# Redesigning a minibinder against a universal stress protein

The target is a universal stress protein from Polyangiaceae, possibly one domain of a longer chain.

Target sequence: MAEATQQVILVPVDFESASLKAIEKAKELAARTGAEVVLMHVYQLPVYTYPGLEPTLMPGFHTEVSVAAARALEQLAAQSGGLRSVLREGDPASEILATAEEVKPTLIVMGTHGRKGMAHMFLGSVAEKVIRKADAPVLTVRTPESNP

Starting binder, a 71-residue minibinder: DELEERLEGAPTEELFILLELIQRNAIYLSEAKLKRYIRIMKKLFKKRGIKFKAIIKKNENGRNVLEVIPQ

The two are predicted to dock like this:
């Protein structure tokens, strides 16, 4: 039995302007190859950030974050042409790599900030880890210096 | 307030951790919810003799960013 094979371009997003550029680039490449563009987002819970801190110390916070993250991703996917999207919870680099193993993208497209590592300890290290460990090629899309 | 009651006896260090968590997750939260959390945290820190300034700003995509300045 022959199976149809669809190429996938995976685009991790963080709701910053660099993510918009990454989506645009991925759609441009997908138009040339017939690939499907799949968005993903990873949100972190207090437990992941601060081991030993009880999640119940702030009741409802987990639900509030998860619902808001899902809504933000769905909105971005709709604004980008109705793209399929995947929401994950955990360490961003680990979840991106795990999703890539499941989806087997032919390309991962990630946005980065171009002027300085403003979120250097959080966002820059995510891209670096994905580049080092992913089996798929990683294309980084840099935005120019942002204005206030 | 249920959250305020729950945190009344919390160690000061735990409150700093919670404030950082609120700041880290501000991008997902409405301004109203951020203001509520800040009001509660200010009351709890005030009982411990600690003050801070909180400023809610918008990033390039219109999402909230919380700046916390110890005093």

Every structure and every binding outcome described here was computed, and none was measured.

1. Due to L21Y + L29V + R63E, the interaction with the target was predicted to be undermined. In the starting design, L21 on helix 2 packed against the target's P46 and Y50, L29 in the following loop packed against E64, and R63 on strand 2 made only light contact with F15 and A72. The model gave no reliable placement for the variant, so its new contacts cannot be read. R63E reverses a charge and L29V shortens a side chain, and either may have contributed. The starting design remained the incumbent.

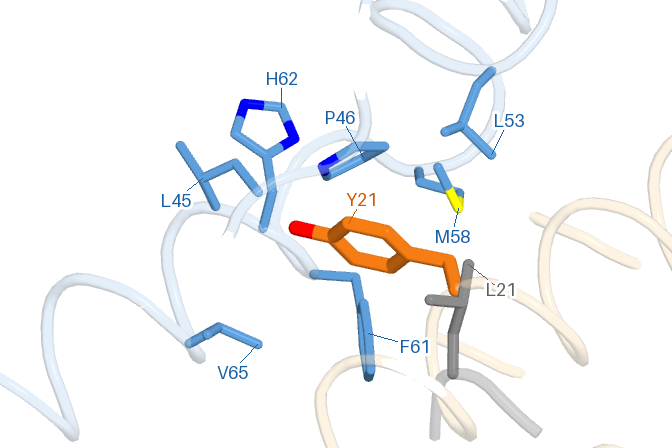
Close-up of L21Y, with the old side chain in gray, the new one in orange and target residues, including P46, M58 and F61, in blue. The close-ups each come from a single predicted structure, whose polar contacts are dashed; some don't hold up in repeat predictions, and the text doesn't count them.

2. Once L3H + R6H was introduced, the binder became neither a tighter nor a weaker binder, as far as the prediction can tell. Both residues sit on helix 1. L3 had packed on the target's M58, while R6 had hydrogen-bonded to the backbone of T56 and packed on P59. In the variant, H3 took up a hydrogen bond to the T56 backbone and H6 made one to the backbone of P51. The binder also shifted: L7 gained packing on L53 and R24 a hydrogen bond to Q44, but I17 and L21 lost Y50, and Y37 lost its hydrogen bond to E64. These gains and losses plausibly offset one another. The incumbent stayed.

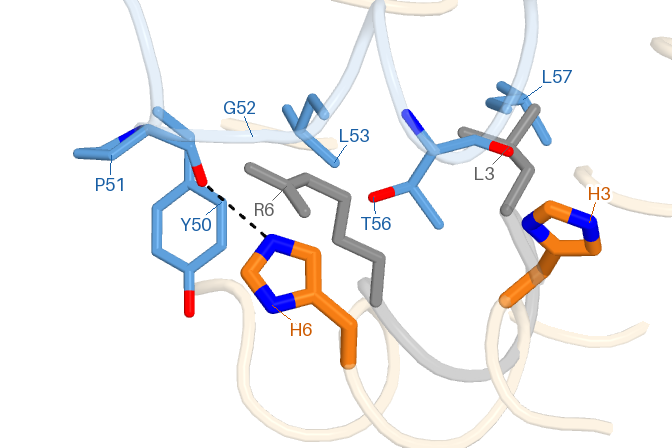
Close-up of L3H and R6H, with the old binder laid onto the new pose, near target residues P51, T56 and L57.

3. In comparison to the incumbent, the variant carrying L21Q + R24H + N61A showed no clear change in predicted affinity for the target. L21 and R24 are on helix 2, the first packing on the target's P46 and Y50, the second only grazing Q44, T49 and Y50. N61, in a loop near the other end of the interface, hydrogen-bonded to the backbone of F15 and packed on E16. Alanine cannot make that side-chain hydrogen bond, yet no net cost appeared. The variant's pose was too uncertain to show what compensated, if anything did. Nothing was carried forward.

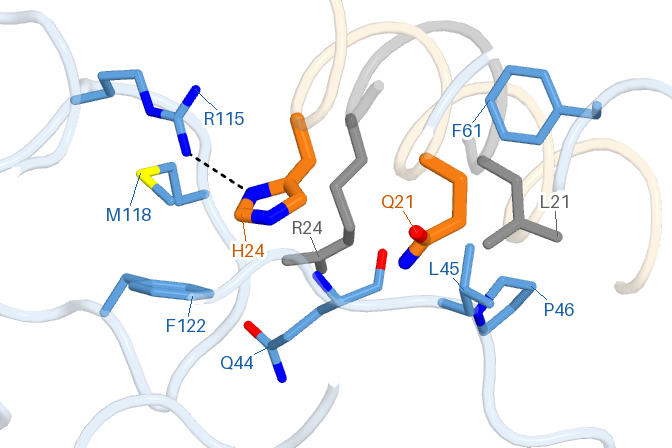
Close-up of L21Q and R24H near target residues Q44, P46 and F61.

4. Under K33R, the interface with the target was expected to become neither stronger nor weaker. K33, on helix 3, packed on the target's E64 and formed a salt bridge with it, and R33 did both as well. Elsewhere, L18 exchanged packing on M58 for packing on L57, and N61 lost its contact with E16. Lysine and arginine are both positively charged, which probably explains why the swap mattered so little: E64 still had its opposite charge. As the only mutation in the variant, this one can be read on its own. The incumbent kept its lysine.

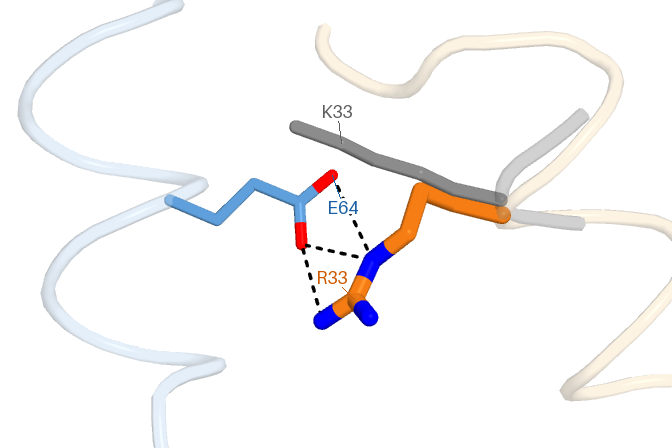
Close-up of K33R beside the target's E64.

5. When R6Y + I22Q was modeled, the complex with the target was destabilized, according to the prediction. R6 on helix 1 had reached the target's T56 backbone and P59, and I22 on helix 2 had packed on M58. No dependable pose came back for the variant, so the fate of those contacts is unknown. Glutamine puts a polar group where a greasy side chain had met M58, which may be part of the cost, but the two mutations cannot be separated. The incumbent was unchanged.

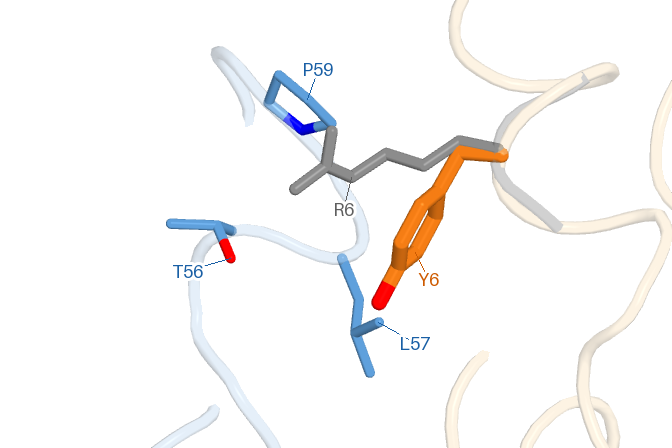
Close-up of R6Y, with the variant laid onto the earlier design's pose, near target residues T56, L57 and P59.

6. The short version for L3I + L29F: likely better binding. On helix 1, I3 gave up the packing on the target's M58 that L3 had made and only skimmed P59. In the loop after helix 2, the change was much larger. L29 had packed on E64 alone, whereas F29 packed on F61, E64, V65 and A68. Nearby, I27 gained F15, Y28 gained A68, and N59 gained a hydrogen bond to the F15 backbone. The large aromatic ring probably suits this mostly nonpolar patch, though L3I was never tested apart from it. Both mutations were carried forward in the new incumbent.

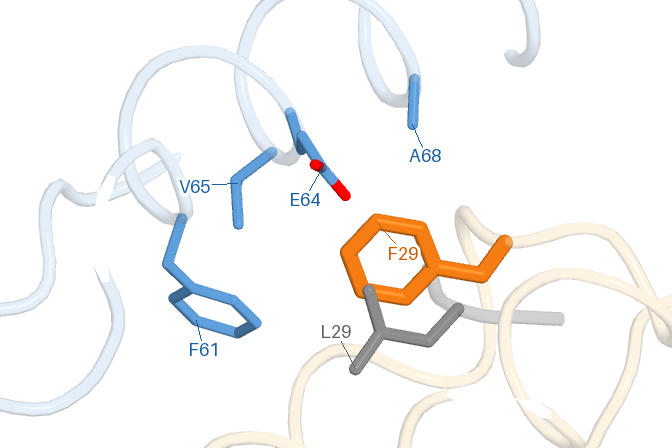
Close-up of L29F near target residues F61, E64, V65 and A68.

7. Due to E60P + R63Q, the interaction was predicted to be badly undermined. E60, in a loop, hydrogen-bonded to the target's S146 in the incumbent, and R63 on strand 2 packed on A72 and hydrogen-bonded to Q75. Proline has no side-chain group able to replace the glutamate's hydrogen bond, and glutamine lacks arginine's charge and reach. Those are reasonable suspects, but the variant's placement was not trustworthy enough to confirm either. The incumbent held.

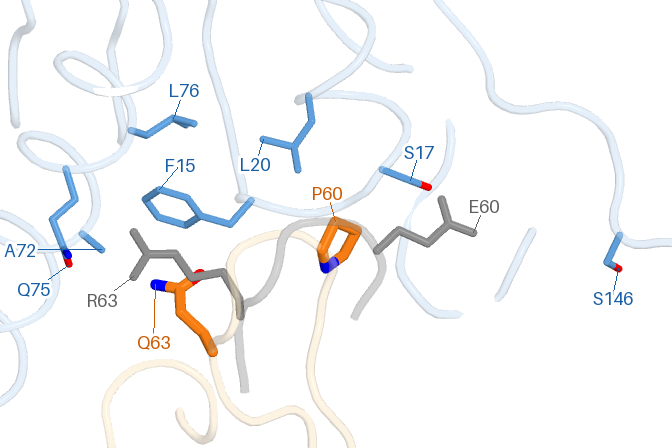
Close-up of E60P and R63Q near target residues S17, A72, Q75 and S146.

8. Once E14L + I27L was introduced, the binder became a weaker binder by prediction. Both positions are on helix 2. E14 had packed on the target's L57, and L14 packed instead on Y50 and L53. I27 had packed on F15, and L27 still did. The local contacts therefore looked no poorer. The losses lay elsewhere: F29 no longer packed on A68, and R63 lost its hydrogen bond to Q75. These may account for the result, but why they followed from the mutations is unclear. Neither mutation was kept.

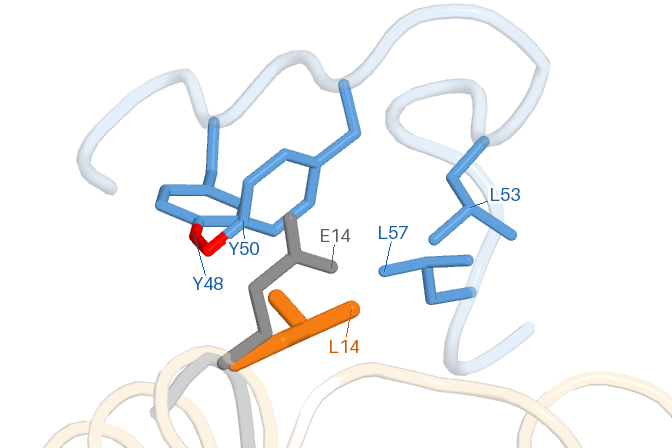
Close-up of E14L, with the old binder laid onto the new pose, near target residues Y50, L53 and L57.

9. In comparison to the incumbent, the variant carrying L7K + F29D showed a large predicted loss of affinity for the target. L7, on helix 1, had packed on the target's L57, and F29 on F61, E64, V65 and A68. Both mutations replace a nonpolar side chain with a charged one, and D29 would also bring a negative charge toward the negative E64. That is a likely source of trouble, although the modeled pose was too unsure to show it and the two effects are mixed. The incumbent stayed in place.

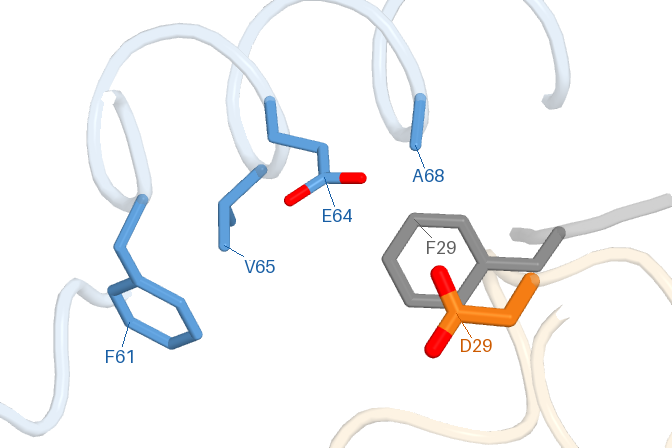
Close-up of F29D near target residues F61, E64, V65 and A68.

10. Under R6I + I17L + I22N, the interface with the target was expected to become much weaker. R6 on helix 1 had packed on the target's P59. On helix 2, I17 had packed on Y50, and I22 on M58 and F61. I17L is a mild change between two nonpolar residues of equal size. I22N is harsher, setting a polar amide against nonpolar neighbors, and may have cost more, but no variant isolates it. The new contacts could not be resolved. All three mutations were dropped.

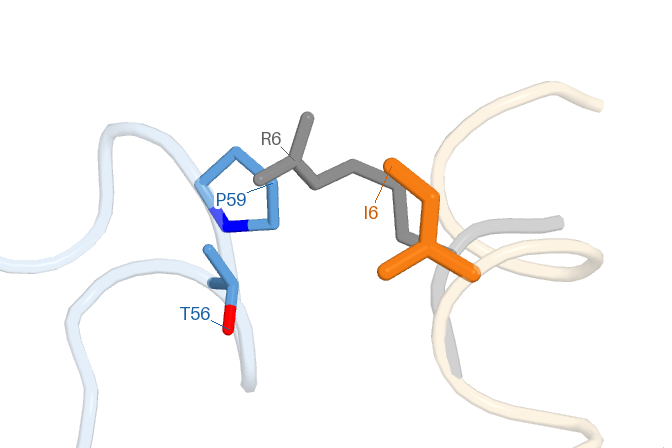
Close-up of R6I, with the variant laid onto the earlier design's pose, near target residues T56 and P59.

11. When N25T was modeled, the complex with the target was stabilized, again by prediction. N25 lies on helix 2 and packed on the target's V65, and T25 kept that contact. The only other recorded difference was that K33 no longer packed on E64. Threonine carries a methyl group that asparagine lacks, which may suit V65 better, but the contacts themselves do not show a gain. With no other mutation present, the benefit belongs to N25T, which joined the incumbent.

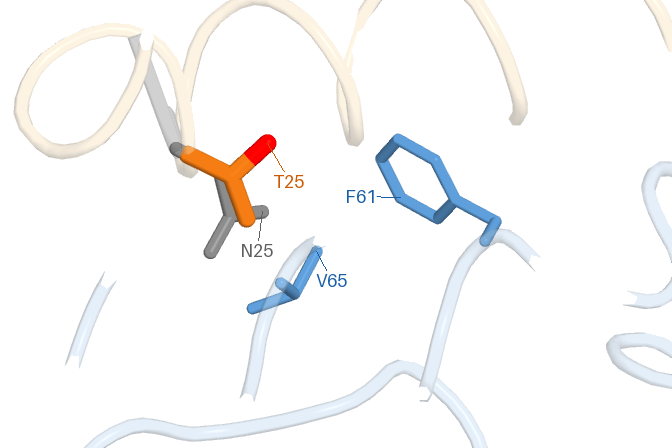
Close-up of N25T near target residues F61 and V65.

12. The short version for L21W + F29Y: likely worse binding. On helix 2, L21 had packed on the target's P46, and W21 added Y50 and F61. In the loop, the change ran the other way: F29 had packed on F61, E64, V65 and A68, and Y29 kept only A68. Tyrosine's extra hydroxyl is polar and may fit this patch less well than plain phenylalanine. The tryptophan's added contacts evidently did not make up the difference. The incumbent retained L21 and F29.

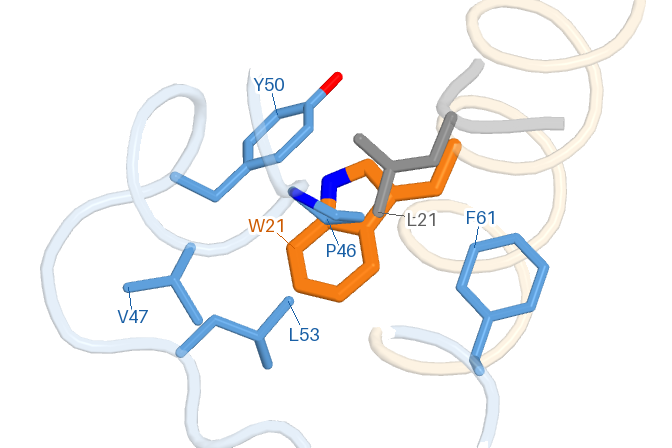
Close-up of L21W near target residues P46, Y50 and F61.

13. Due to I17K + L18M, the interaction was predicted to be reinforced. These neighbors sit on helix 2. I17 had packed on the target's Y50 and L53, while K17 packed on Y48. L18 had packed on L57 and M58, while M18 packed on Y48, M58 and F61. The binder shifted, giving L21 a contact with F61 but costing I3 its packing on M58 and R6 its packing on P59. Methionine's long, flexible, nonpolar side chain may have helped it reach the added neighbors. The pair was not split, so credit is shared, and both mutations moved into the incumbent.

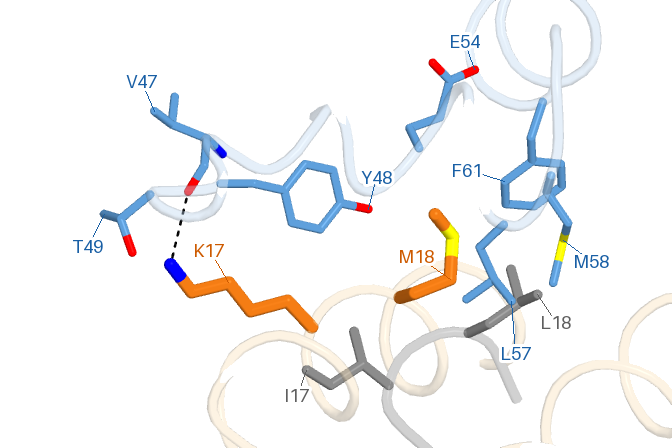
Close-up of I17K and L18M near target residues Y48, L57, M58 and F61.

14. Once R6L + I22M was introduced, the binder became a much weaker binder in the prediction. After the earlier shift, R6 on helix 1 had no lasting contact with the target, and I22 on helix 2 only brushed F61. L6 gained packing on T56, M22 held nothing steadily, and M18 lost F61. Losing that one contact hardly seems enough for so large a drop, so the contacts leave the result largely unexplained. The incumbent was kept.

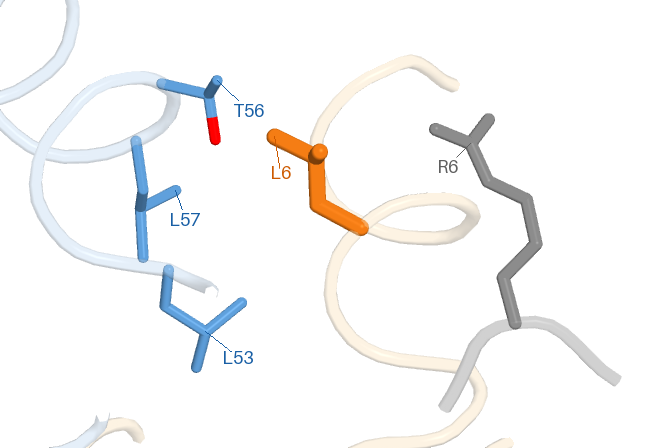
Close-up of R6L, with the old binder laid onto the new pose, near target residues L53, T56 and L57.

15. In comparison to the incumbent, the variant carrying L7Q + M18Y + F29V showed a large loss of predicted affinity for the target. L7 on helix 1 had packed on the target's L53, M18 on helix 2 on Y48, M58 and F61, and F29 in the loop on F61, E64, V65 and A68. Valine is far smaller than phenylalanine and probably could not cover the same patch. The other two mutations may have hurt as well, and the variant's pose was too poorly defined to apportion the damage. None was adopted.

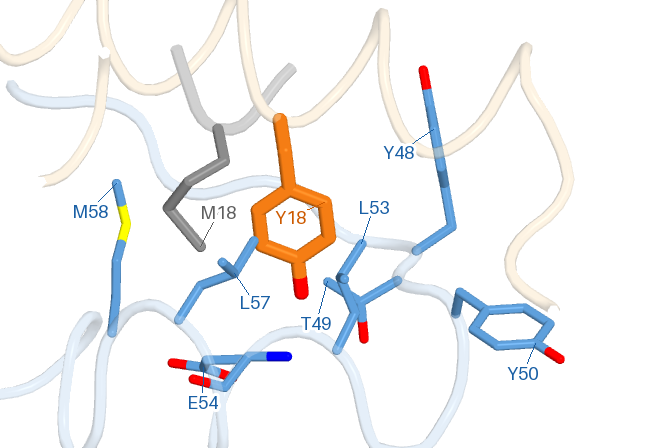
Close-up of M18Y near target residues Y48, L57 and M58.

16. Under K17Y + Y28G, the interface with the target was expected to become much weaker. Both positions are on helix 2. K17 had packed on the target's Y48. Y28 did far more, packing on F15, H41, V65, A68 and A69 and hydrogen-bonding to H41. Glycine has no side chain with which to make any of those contacts, so Y28G is the likelier culprit, though K17Y came with it and the variant's own pose was unclear. The incumbent kept K17 and Y28.

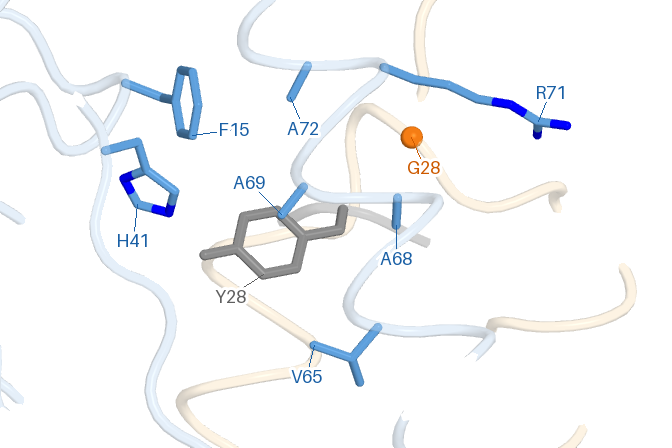
Close-up of Y28G near target residues F15, H41, V65, A68 and A69.

17. When R6W + L21N + N61S was modeled, the complex with the target was stabilized, so far as computation can say. On helix 1, R6 had lacked a steady partner, and W6 packed on the target's L57, M58 and P59. On helix 2, N21 kept P46 but lost F61, and K17 lost Y48. In the loop, S61 kept N61's packing on L20 and added a hydrogen bond to the F15 backbone. Tryptophan's broad nonpolar surface is a plausible source of the gain, but the three mutations were tested only together. All were carried forward.

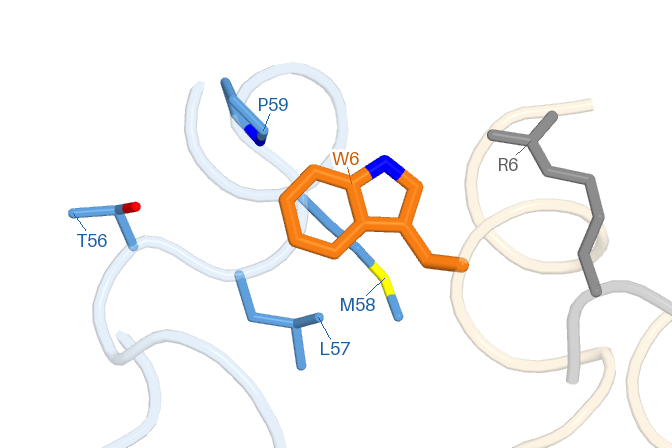
Close-up of R6W, with the old binder laid onto the new pose, near target residues T56, L57, M58 and P59.

That last variant was the overall best, and its predicted binding was far better than the starting design's. It combines L3I, R6W, I17K, L18M, L21N, N25T, L29F and N61S.

Final binder: DEIEEWLEGAPTEELFKMLENIQRTAIYFSEAKLKRYIRIMKKLFKKRGIKFKAIIKKNESGRNVLEVIPQ

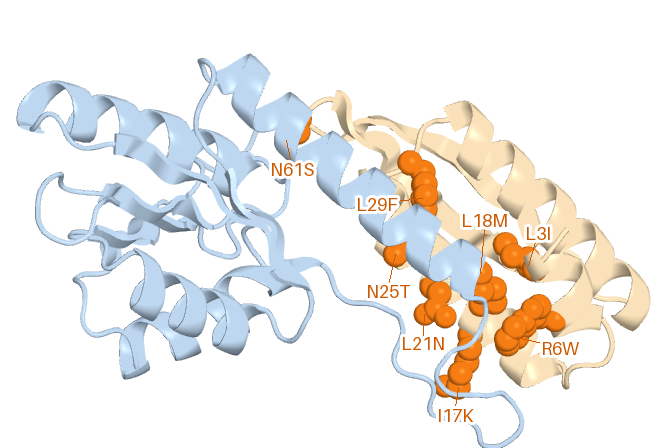
The whole final complex, with the target in pale blue, the binder in pale orange and the side chains that differ from the start as orange spheres.

What the predictions favor is a binder whose helix 2 and following loop cover the target's nonpolar patch around F61, V65, A68 and A69. Y28 should stay: it packs there and hydrogen-bonds to H41. Position 29 favors phenylalanine, since valine, tyrosine and aspartate all appeared in weaker variants, though never alone. Threonine at 25, beside V65, has the clearest support, having been tested by itself.

Around L57, M58 and P59, the predictions favor tryptophan at 6 and methionine at 18. Isoleucine, leucine and tyrosine at 6 all came in losing combinations, as did tyrosine at 18. L7 and I22 are best left alone: every variant that changed either was predicted weaker, always with other mutations present. Position 21, against P46, tolerated glutamine and asparagine, while tyrosine and tryptophan there came with losses.

At the polar edge, E64 wants a positive charge at 33, where lysine and arginine served equally well. E60, hydrogen-bonded to S17 in the final design, and R63, which packs on A72 and hydrogen-bonds to Q75, are worth keeping, since the variants that altered them were predicted weaker. A small hydrogen-bonding side chain at 61, such as serine, can reach the F15 backbone. The main things to avoid are a negative charge facing E64, polar or undersized side chains at 29, and the loss of the tyrosine at 28.